The starting design is a nanobody modelled against a LuxR family transcriptional regulator from Gordonia, possibly just one domain of that protein.

Target sequence: MTNAIVREHYSSPVLSDREVDVLVRWVADRPMREIARDLFITDATVRTHLVRIRGKYRAAGRPATTKIALLVRAIEDGYTTINEIAASVGRANAPAAQPCDGAVRRPGRLAG

Starting nanobody: EVQLVESGGGLVQAGGSLRLSCVASGIEVFLQEMAWYRQPPGNERDWVATIKHGNIEYADSVKGRFTVSRDNAKNTLYLQMNSLEPEDTATYYCWDKNSKIWGQGTLVTVSS

In silico complex, binder last:
Amino acid sequence: MTNAIVREHYSSPVLSDREVDVLVRWVADRPMREIARDLFITDATVRTHLVRIRGKYRAAGRPATTKIALLVRAIEDGYTTINEIAASVGRANAPAAQPCDGAVRRPGRLAG
Amino acid sequence: EVQLVESGGGLVQAGGSLRLSCVASGIEVFLQEMAWYRQPPGNERDWVATIKHGNIEYADSVKGRFTVSRDNAKNTLYLQMNSLEPEDTATYYCWDKNSKIWGQGTLVTVSS
């Protein structure tokens, strides 16, 4: 019953850690500004990473120019799963009872 | 807005098992580089394990005994701890590198 986890189904391009960070957020349909903010980079840098990701997939014989095509590649290569994306979509579509935009709650800190 | 809440700590006999949970809000767990740390009584926080995009690394002291996993539907990170030893006694913390937020910690006590 112990499986060695091996991704042998497709030729995988070698994506950098930062490229994977961008890819998984992009295919989870996060706005580019949100991706940039979360990764502490610019929108231009996010776009540059996406160009490089697409180039790497093309060089591997697995071109992916659309977001949906990139999603398929990310799932094939094990960077995310359909269940992860489905859960993320379910949370995004939940009723808009957002928590208040409040101060970060930290023990022993008053409003700052 | 980011919150991490650990639970599942308690008293367990040596050789026993315990599963810790870290429920996240304000982030999607599968998108993050996250880690487990522990702080033995009177000592500094020690790294235990890191998960990023499904790749998991463990400290040598816990390899083969501890397992990190996720449940993306519940937005929860887990630490399964087996073959516990008294040296594993510590407060265990969940940490999200992207937001730099720590959880409050959950105490694990392993008795001989």

Residues are numbered sequentially along each chain, without an antibody numbering scheme. All structures here are computed, so read every outcome as a prediction rather than a measurement.

The nanobody sits on a largely helical surface, with CDR1 making much of the contact. Its E28 forms salt bridges with target R30 and R91, and its F30 lies against target E84, I85 and S88. Binder L31 rests on target V24 and R25, and both its backbone and the neighbouring Q32 hydrogen-bond to that arginine. In CDR2, K52 and H53 engage target D21, with H53 also touching target V20. The framework contributes too, through R70, N72 and N75 around target E84 and R91. Each trial mutates the parent sequence, meaning the best design so far, and is compared with it.

The first trial, G54->R + N55->T + S99->T, ranks far better than the start. In CDR2, the new R54 just reaches target G78 and Y79, while T55 makes no lasting contact. In CDR3, T99 grazes target R37 and D38. Elsewhere, binder N98 now lies against target D38 and hydrogen-bonds to its backbone, and framework A73 gains a backbone hydrogen bond to target R91, although binder H53 loosens from target D21. The mutated residues touch too lightly to explain such a gain, and none can be credited alone. All three enter the parent sequence.

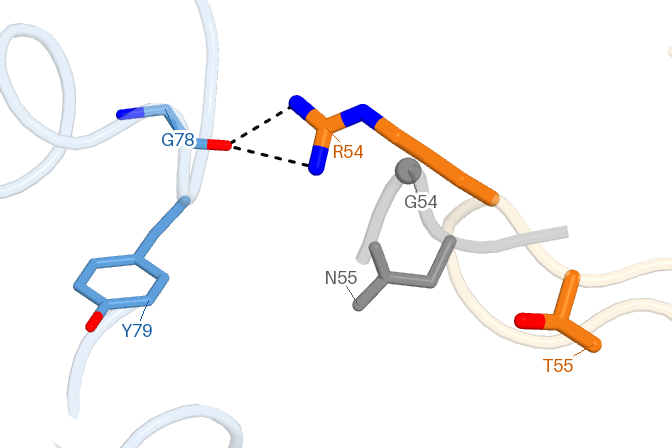
G54->R and N55->T near target G78 and Y79, with old side chains in gray, new ones in orange and target residues in blue. Dashes in these pictures mark polar contacts in a single prediction; some don't hold up in repeat predictions, and the text doesn't count them.

F30->L + R54->K ranks far worse, and the model cannot place the variant reliably. Leucine removes the CDR1 ring that lay against target E84 and S88. Lysine keeps the charge at binder position 54 but has less reach and fewer hydrogen-bond donors than arginine. Either loss could matter, and the parent sequence keeps both residues.

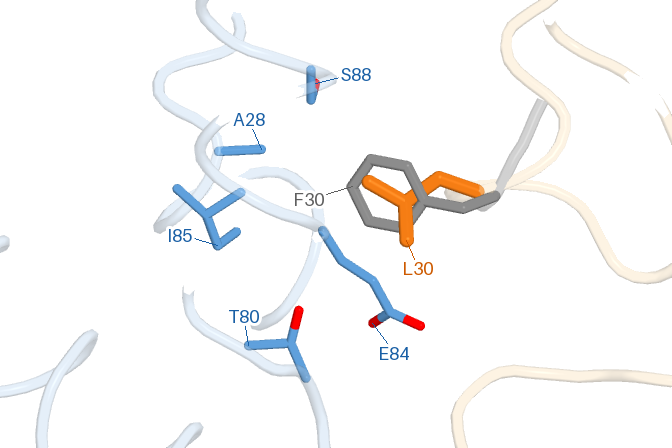
F30->L with target A28, T80, E84, I85 and S88.

With F30->Y + H53->R, the design outperforms its parent in silico. Binder Y30 keeps the ring against target E84 and S88. The clearer change is in CDR2, where H53 had no persistent contact left and R53 now lies along target V20 and Y79, hydrogen-bonding to the Y79 backbone. Arginine plausibly suits this spot because its long stem can cover nonpolar surface while its tip donates a hydrogen bond. Both mutations are carried forward, and in this new parent binder R54 forms a salt bridge with target E84.

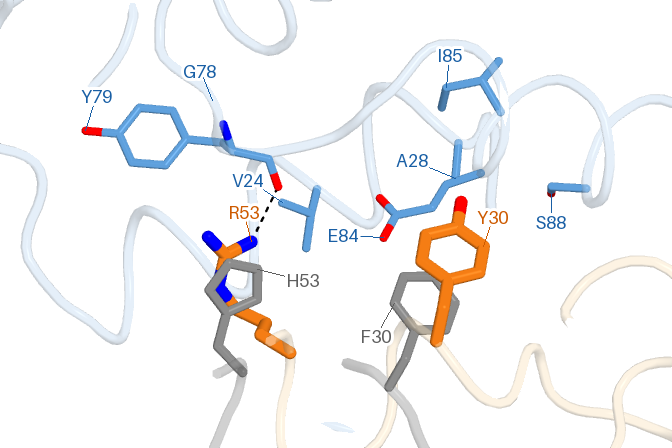
F30->Y and H53->R among target V24, A28, G78, Y79, E84, I85 and S88.

L31->F + R54->G ranks far lower, with no dependable binding mode. In the parent, binder L31 nestles against target V24, R25 and R30, where a rigid phenyl ring may not fit. Glycine at position 54 also removes the side chain that pairs with target E84. The trial cannot separate these effects, and neither mutation is kept.

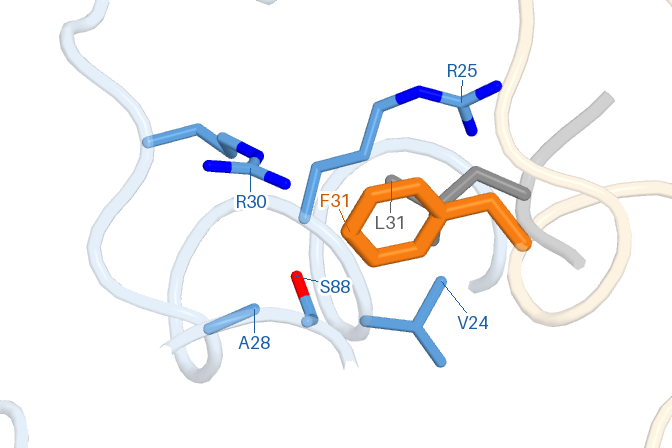
L31->F beside target V24, R25, A28, R30 and S88.

R53->V + R54->Y underperforms badly in silico and leaves the placement uncertain. Valine is probably too short to span target V20 and Y79, and its side chain cannot donate a hydrogen bond. Tyrosine cannot replace the salt bridge to target E84. Both CDR2 arginines stay.

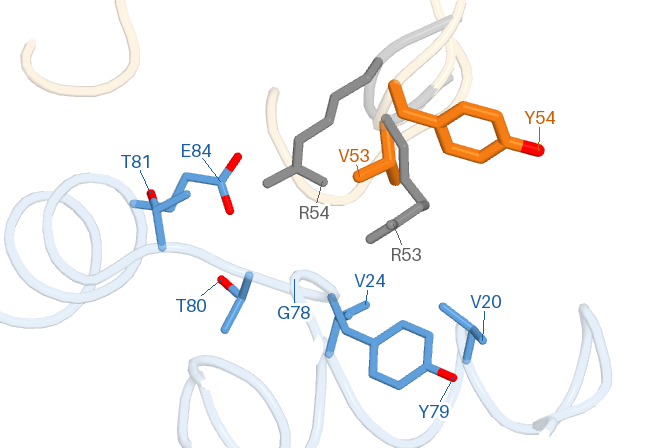
R53->V and R54->Y overlaid on the parent's pose, near target V20, Y79 and E84.

The conservative swap L31->I ranks worse. Isoleucine still touches target R25 and R30, but loses the contact with target V24 and the backbone hydrogen bond to R25. Binder N98 picks up a hydrogen bond to that arginine, while binder R53 loses its bond to the target Y79 backbone. The two isomers have the same size, so shape is the likely cause: isoleucine branches closer to the main chain and may sit less deeply. Leucine is retained.

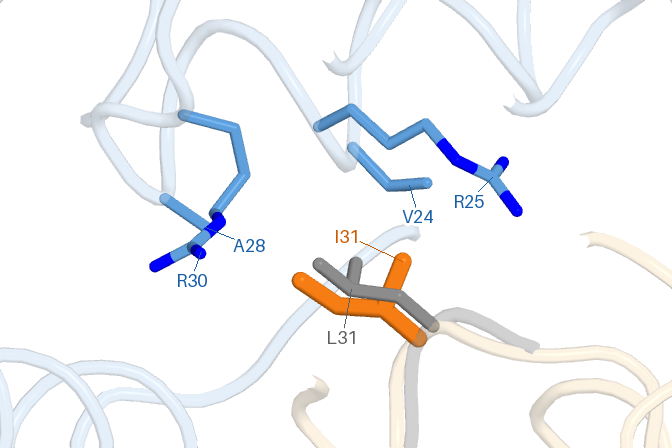
L31->I with target V24, R25, A28 and R30.

R53->K also ranks lower than the parent sequence. The lysine gives up target V20 and Y79 to form a salt bridge with target D21, and binder K52 loses its own bridge to that aspartate. The new ion pair thus only replaces an existing one. Positive charge alone appears insufficient at position 53, which remains arginine.

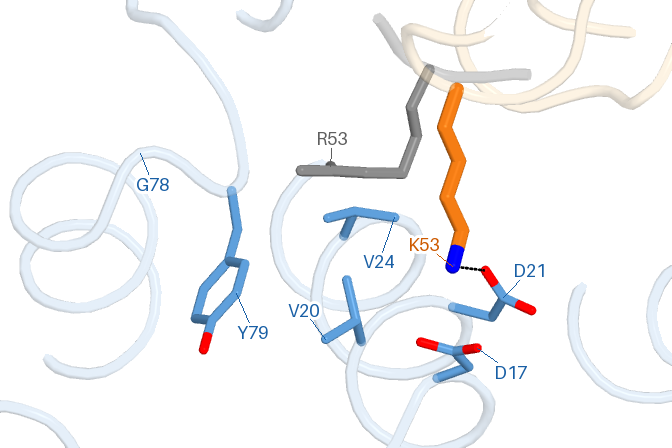
R53->K near target V20, D21, V24 and Y79.

For E28->D + L31->Y + I101->P, the ranking is far worse and no convincing complex emerges. Aspartate shortens the binder side chain that touches target S88 and pairs with target R91, and tyrosine puts a bulky ring in the leucine's place. Binder I101 has no regular target contact, but proline there could distort CDR3. Any of these might be responsible, and all are discarded.

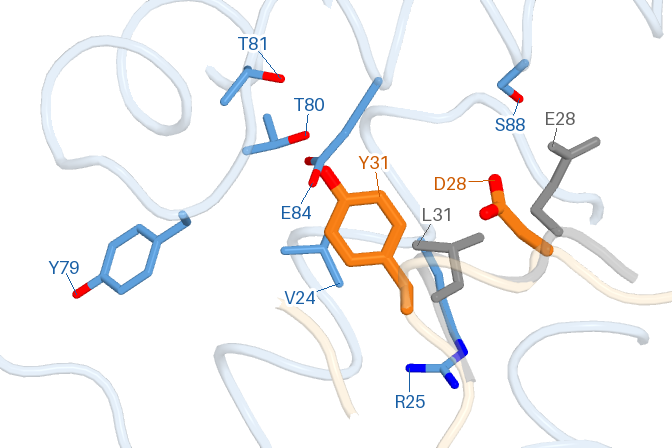
E28->D and L31->Y superimposed on the parent's pose, with target V24, R25, E84 and S88.

Y30->P, on its own, ranks far lower, and the model no longer settles on a trustworthy arrangement. Proline removes the aromatic surface facing target E84 and S88. It also restricts the backbone just before binder L31, so the cost may come from lost contact, a bent CDR1 or both. Tyrosine stays.

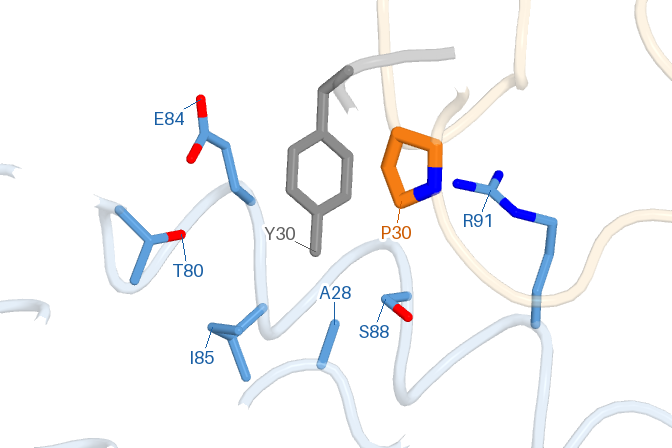
Y30->P laid onto the parent's pose, near target E84, I85, S88 and R91.

K52->L + N98->Y underperforms by a wide margin in silico, again without a reliable placement. Leucine cannot form the salt bridge that binder K52 makes with target D21. Tyrosine replaces the compact CDR3 amide that hydrogen-bonds to the backbone of target D38. Two polar anchors change at once, and the parent sequence keeps both.

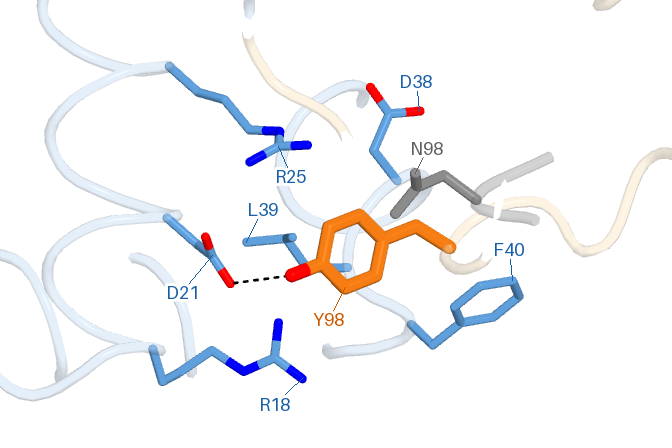
N98->Y with target D21, R25, D38, L39 and F40.

Tried alone, N98->Y still ranks far worse. The ring touches target D38, but the hydrogen bond to its backbone disappears and the nanobody moves. Binder R53 leaves target V20, and binder K100 leaves target F40. A small polar side chain seems to fit here better than a large ring. Because this mutation is so costly by itself, the previous trial says little about K52->L. Asparagine remains.

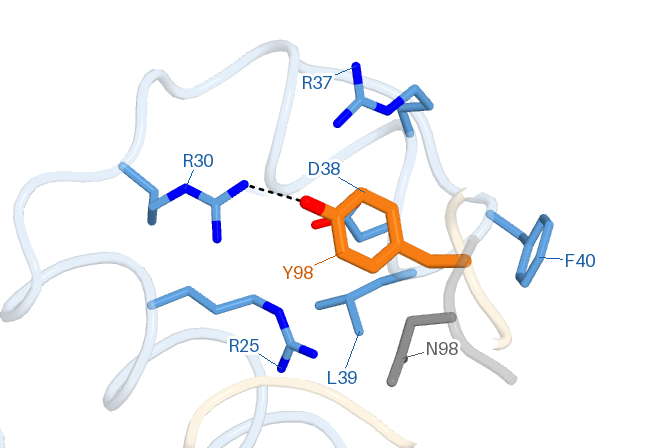
N98->Y beside target R25, R37, D38 and F40.

Q32->W ranks much lower too. The CDR1 glutamine hydrogen-bonds to target R25, whereas tryptophan leans on target D38 and the nanobody is repositioned. Salt bridges form from binder E28 to target R30 and from binder R70 to target E84, but binder L31 loses target R30 and binder R53 loses target Y79. The indole probably needs more room than this polar site offers, so glutamine is kept.

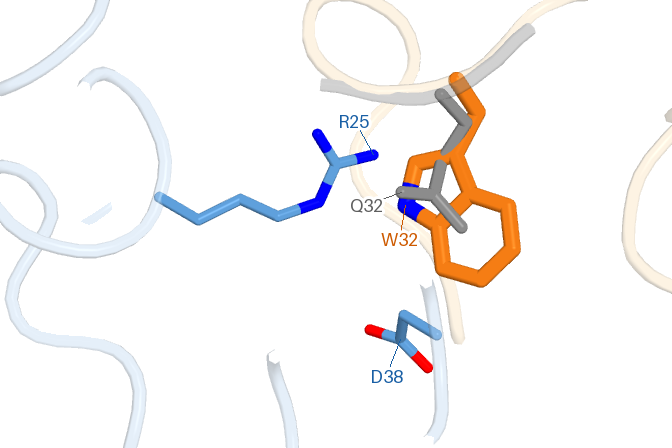
Q32->W with target R25 and D38.

The reversion Y30->F ranks about level with the parent sequence. Both rings lie against target E84 and S88, so the hydroxyl seems to add little. This suggests that H53->R supplied most of the gain when it arrived together with F30->Y. The parent continues with tyrosine.

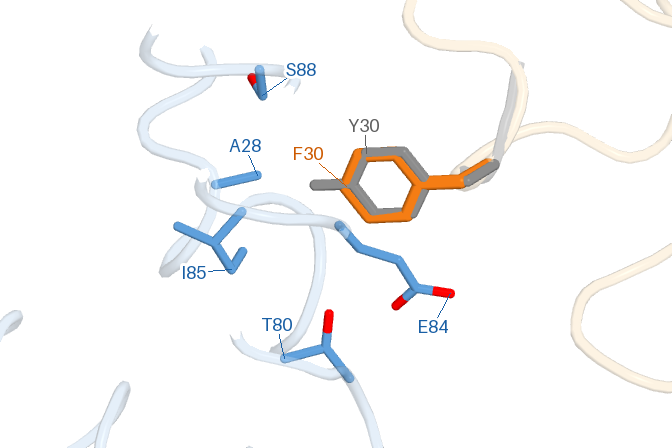
Y30->F near target A28, T80, E84, I85 and S88.

Y30->F + R53->H + R54->G, which restores three starting residues, ranks far worse. Binder F30 keeps the ring contacts. Binder H53 touches target V20, D21 and V24 and hydrogen-bonds to D21, but does not reach Y79, while G54 only brushes target G78 and cannot pair with E84. The nanobody settles differently, gaining polar contacts through its E28 and R70 but losing those of K52 with target D21 and of A73 and N75 with target R91. Since Y30->F alone is neutral, the loss probably comes from CDR2, and the parent is unchanged.

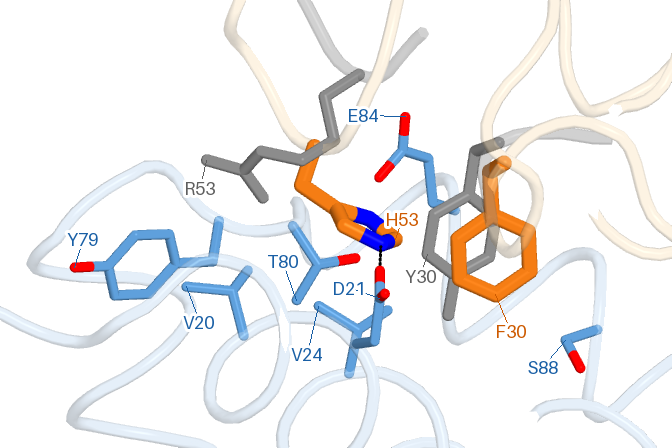
R53->H and Y30->F among target V20, D21, V24, Y79, E84 and S88.

I27->R outperforms the parent sequence in silico. The CDR1 isoleucine only skims target R37, whereas arginine lies against target E34 and D38 and forms salt bridges with both. It also comes close to target R30 and R37, but the acidic partners apparently outweigh that repulsion. Nearby, binder L31 gains contact with target A28, and binder Q32 and N98 add hydrogen bonds to target D38 and R25, respectively. R27 joins the parent sequence.

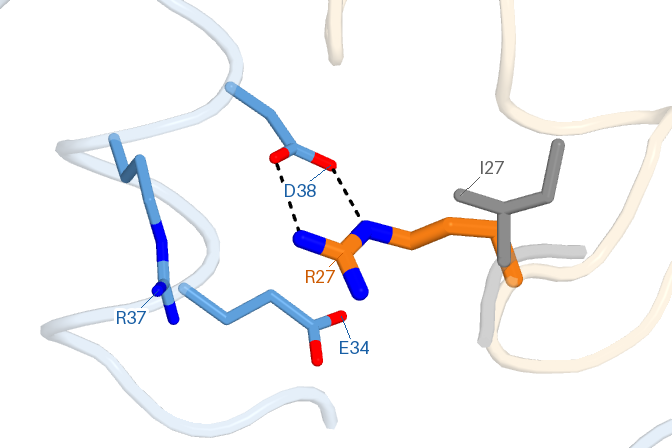
I27->R with target E34, R37 and D38.

G26->S + L31->F + T99->K ranks far lower, and its position on the target is unresolved. Binder G26 and T99 had only glancing contacts, the first with target R30 and E34 and the second with target D38. Serine could restrict the turn into CDR1, and lysine adds length and charge to CDR3. Phenylalanine may again crowd the site around target V24 and R25, though it is never tested alone. None of these is adopted.

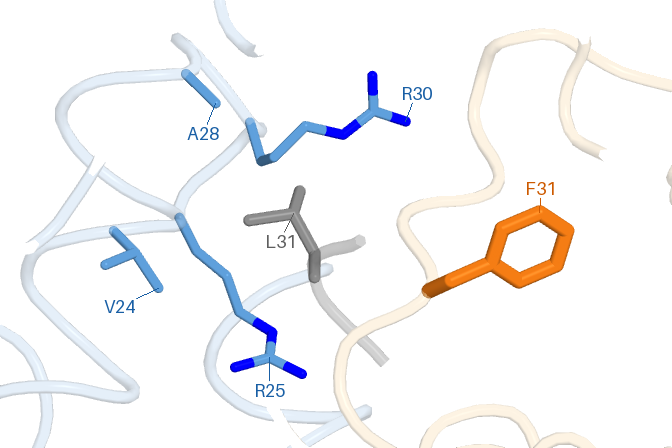
L31->F overlaid on the parent's pose, with target V24, R25, A28 and R30.

R27->I + E28->D + Y30->F underperforms heavily in silico. Isoleucine gives up the salt bridges to target E34 and D38, and hydrogen bonds from binder Q32, A73 and N98 are lost too. Binder D28 still pairs with target R91 and adds a hydrogen bond to target S88, while F30 touches target E84 and S88. The drop is larger than the gain from I27->R, hinting that the shorter acid also costs something, although its own contacts do not show why. The parent sequence stands.

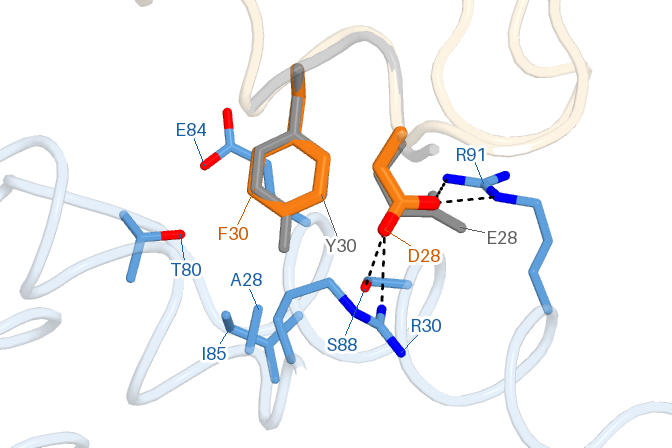
Y30->F and E28->D near target R30, E84, S88 and R91.

G26->P + Y30->N ranks far worse, with no credible docked structure. Proline stiffens the binder at a flexible glycine, and asparagine removes the ring resting on target E84. Either could unsettle CDR1, and both are rejected.

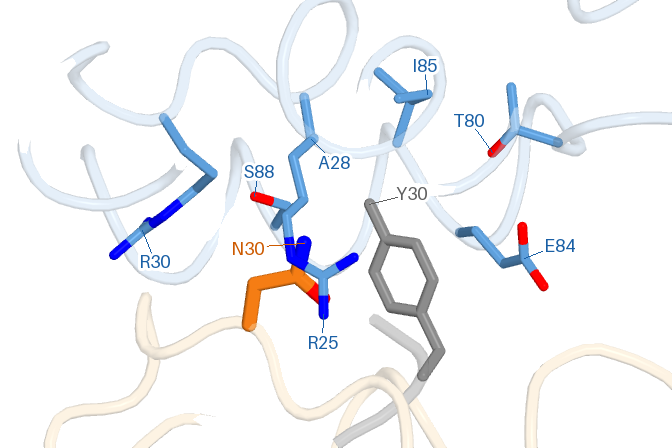
Y30->N superimposed on the parent's pose, near target A28, E84, I85 and S88.

The best design overall carries I27->R + F30->Y + H53->R + G54->R + N55->T + S99->T. It ranks far better than the start, and its interface is predicted with confidence.

Final nanobody: EVQLVESGGGLVQAGGSLRLSCVASGREVYLQEMAWYRQPPGNERDWVATIKRRTIEYADSVKGRFTVSRDNAKNTLYLQMNSLEPEDTATYYCWDKNTKIWGQGTLVTVSS

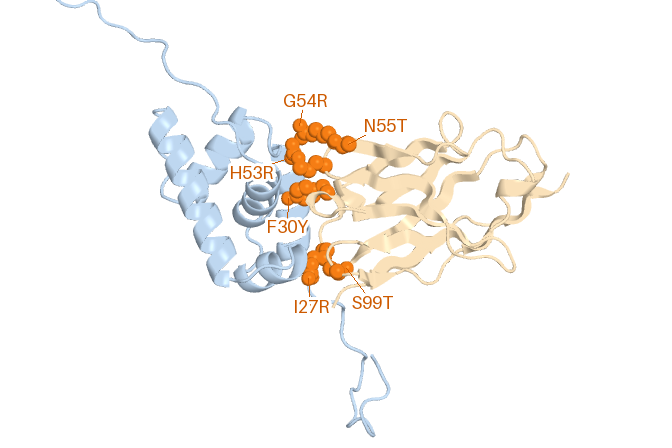
The final complex, with the target in pale blue, the binder in pale orange and side chains that differ from the start as orange spheres.

Against this target, the predictions favor arginines that reach acidic side chains or exposed backbone. Binder R27 pairs with target E34 and D38, and binder R53 lies along target V20 and Y79. Binder R54 engages target E84 and the G78 backbone, although it is never varied alone. Between these regions, the models prefer leucine at binder position 31, against target V24, R25, A28 and R30, and an aromatic ring at position 30, where phenylalanine and tyrosine do about equally well.

Amides are favored at binder positions 32 and 98, where they hydrogen-bond to target R25 and D38. The salt bridges from binder E28 to target R91 and from binder K52 to target D21 also look worth keeping, on less direct evidence. The predictions argue against large rings at positions 32 and 98, and probably at 31, and against proline at 30. They also caution against swaps that merely look conservative: isoleucine at 31 and lysine at 53 preserve size or charge, yet lose contacts and rank lower.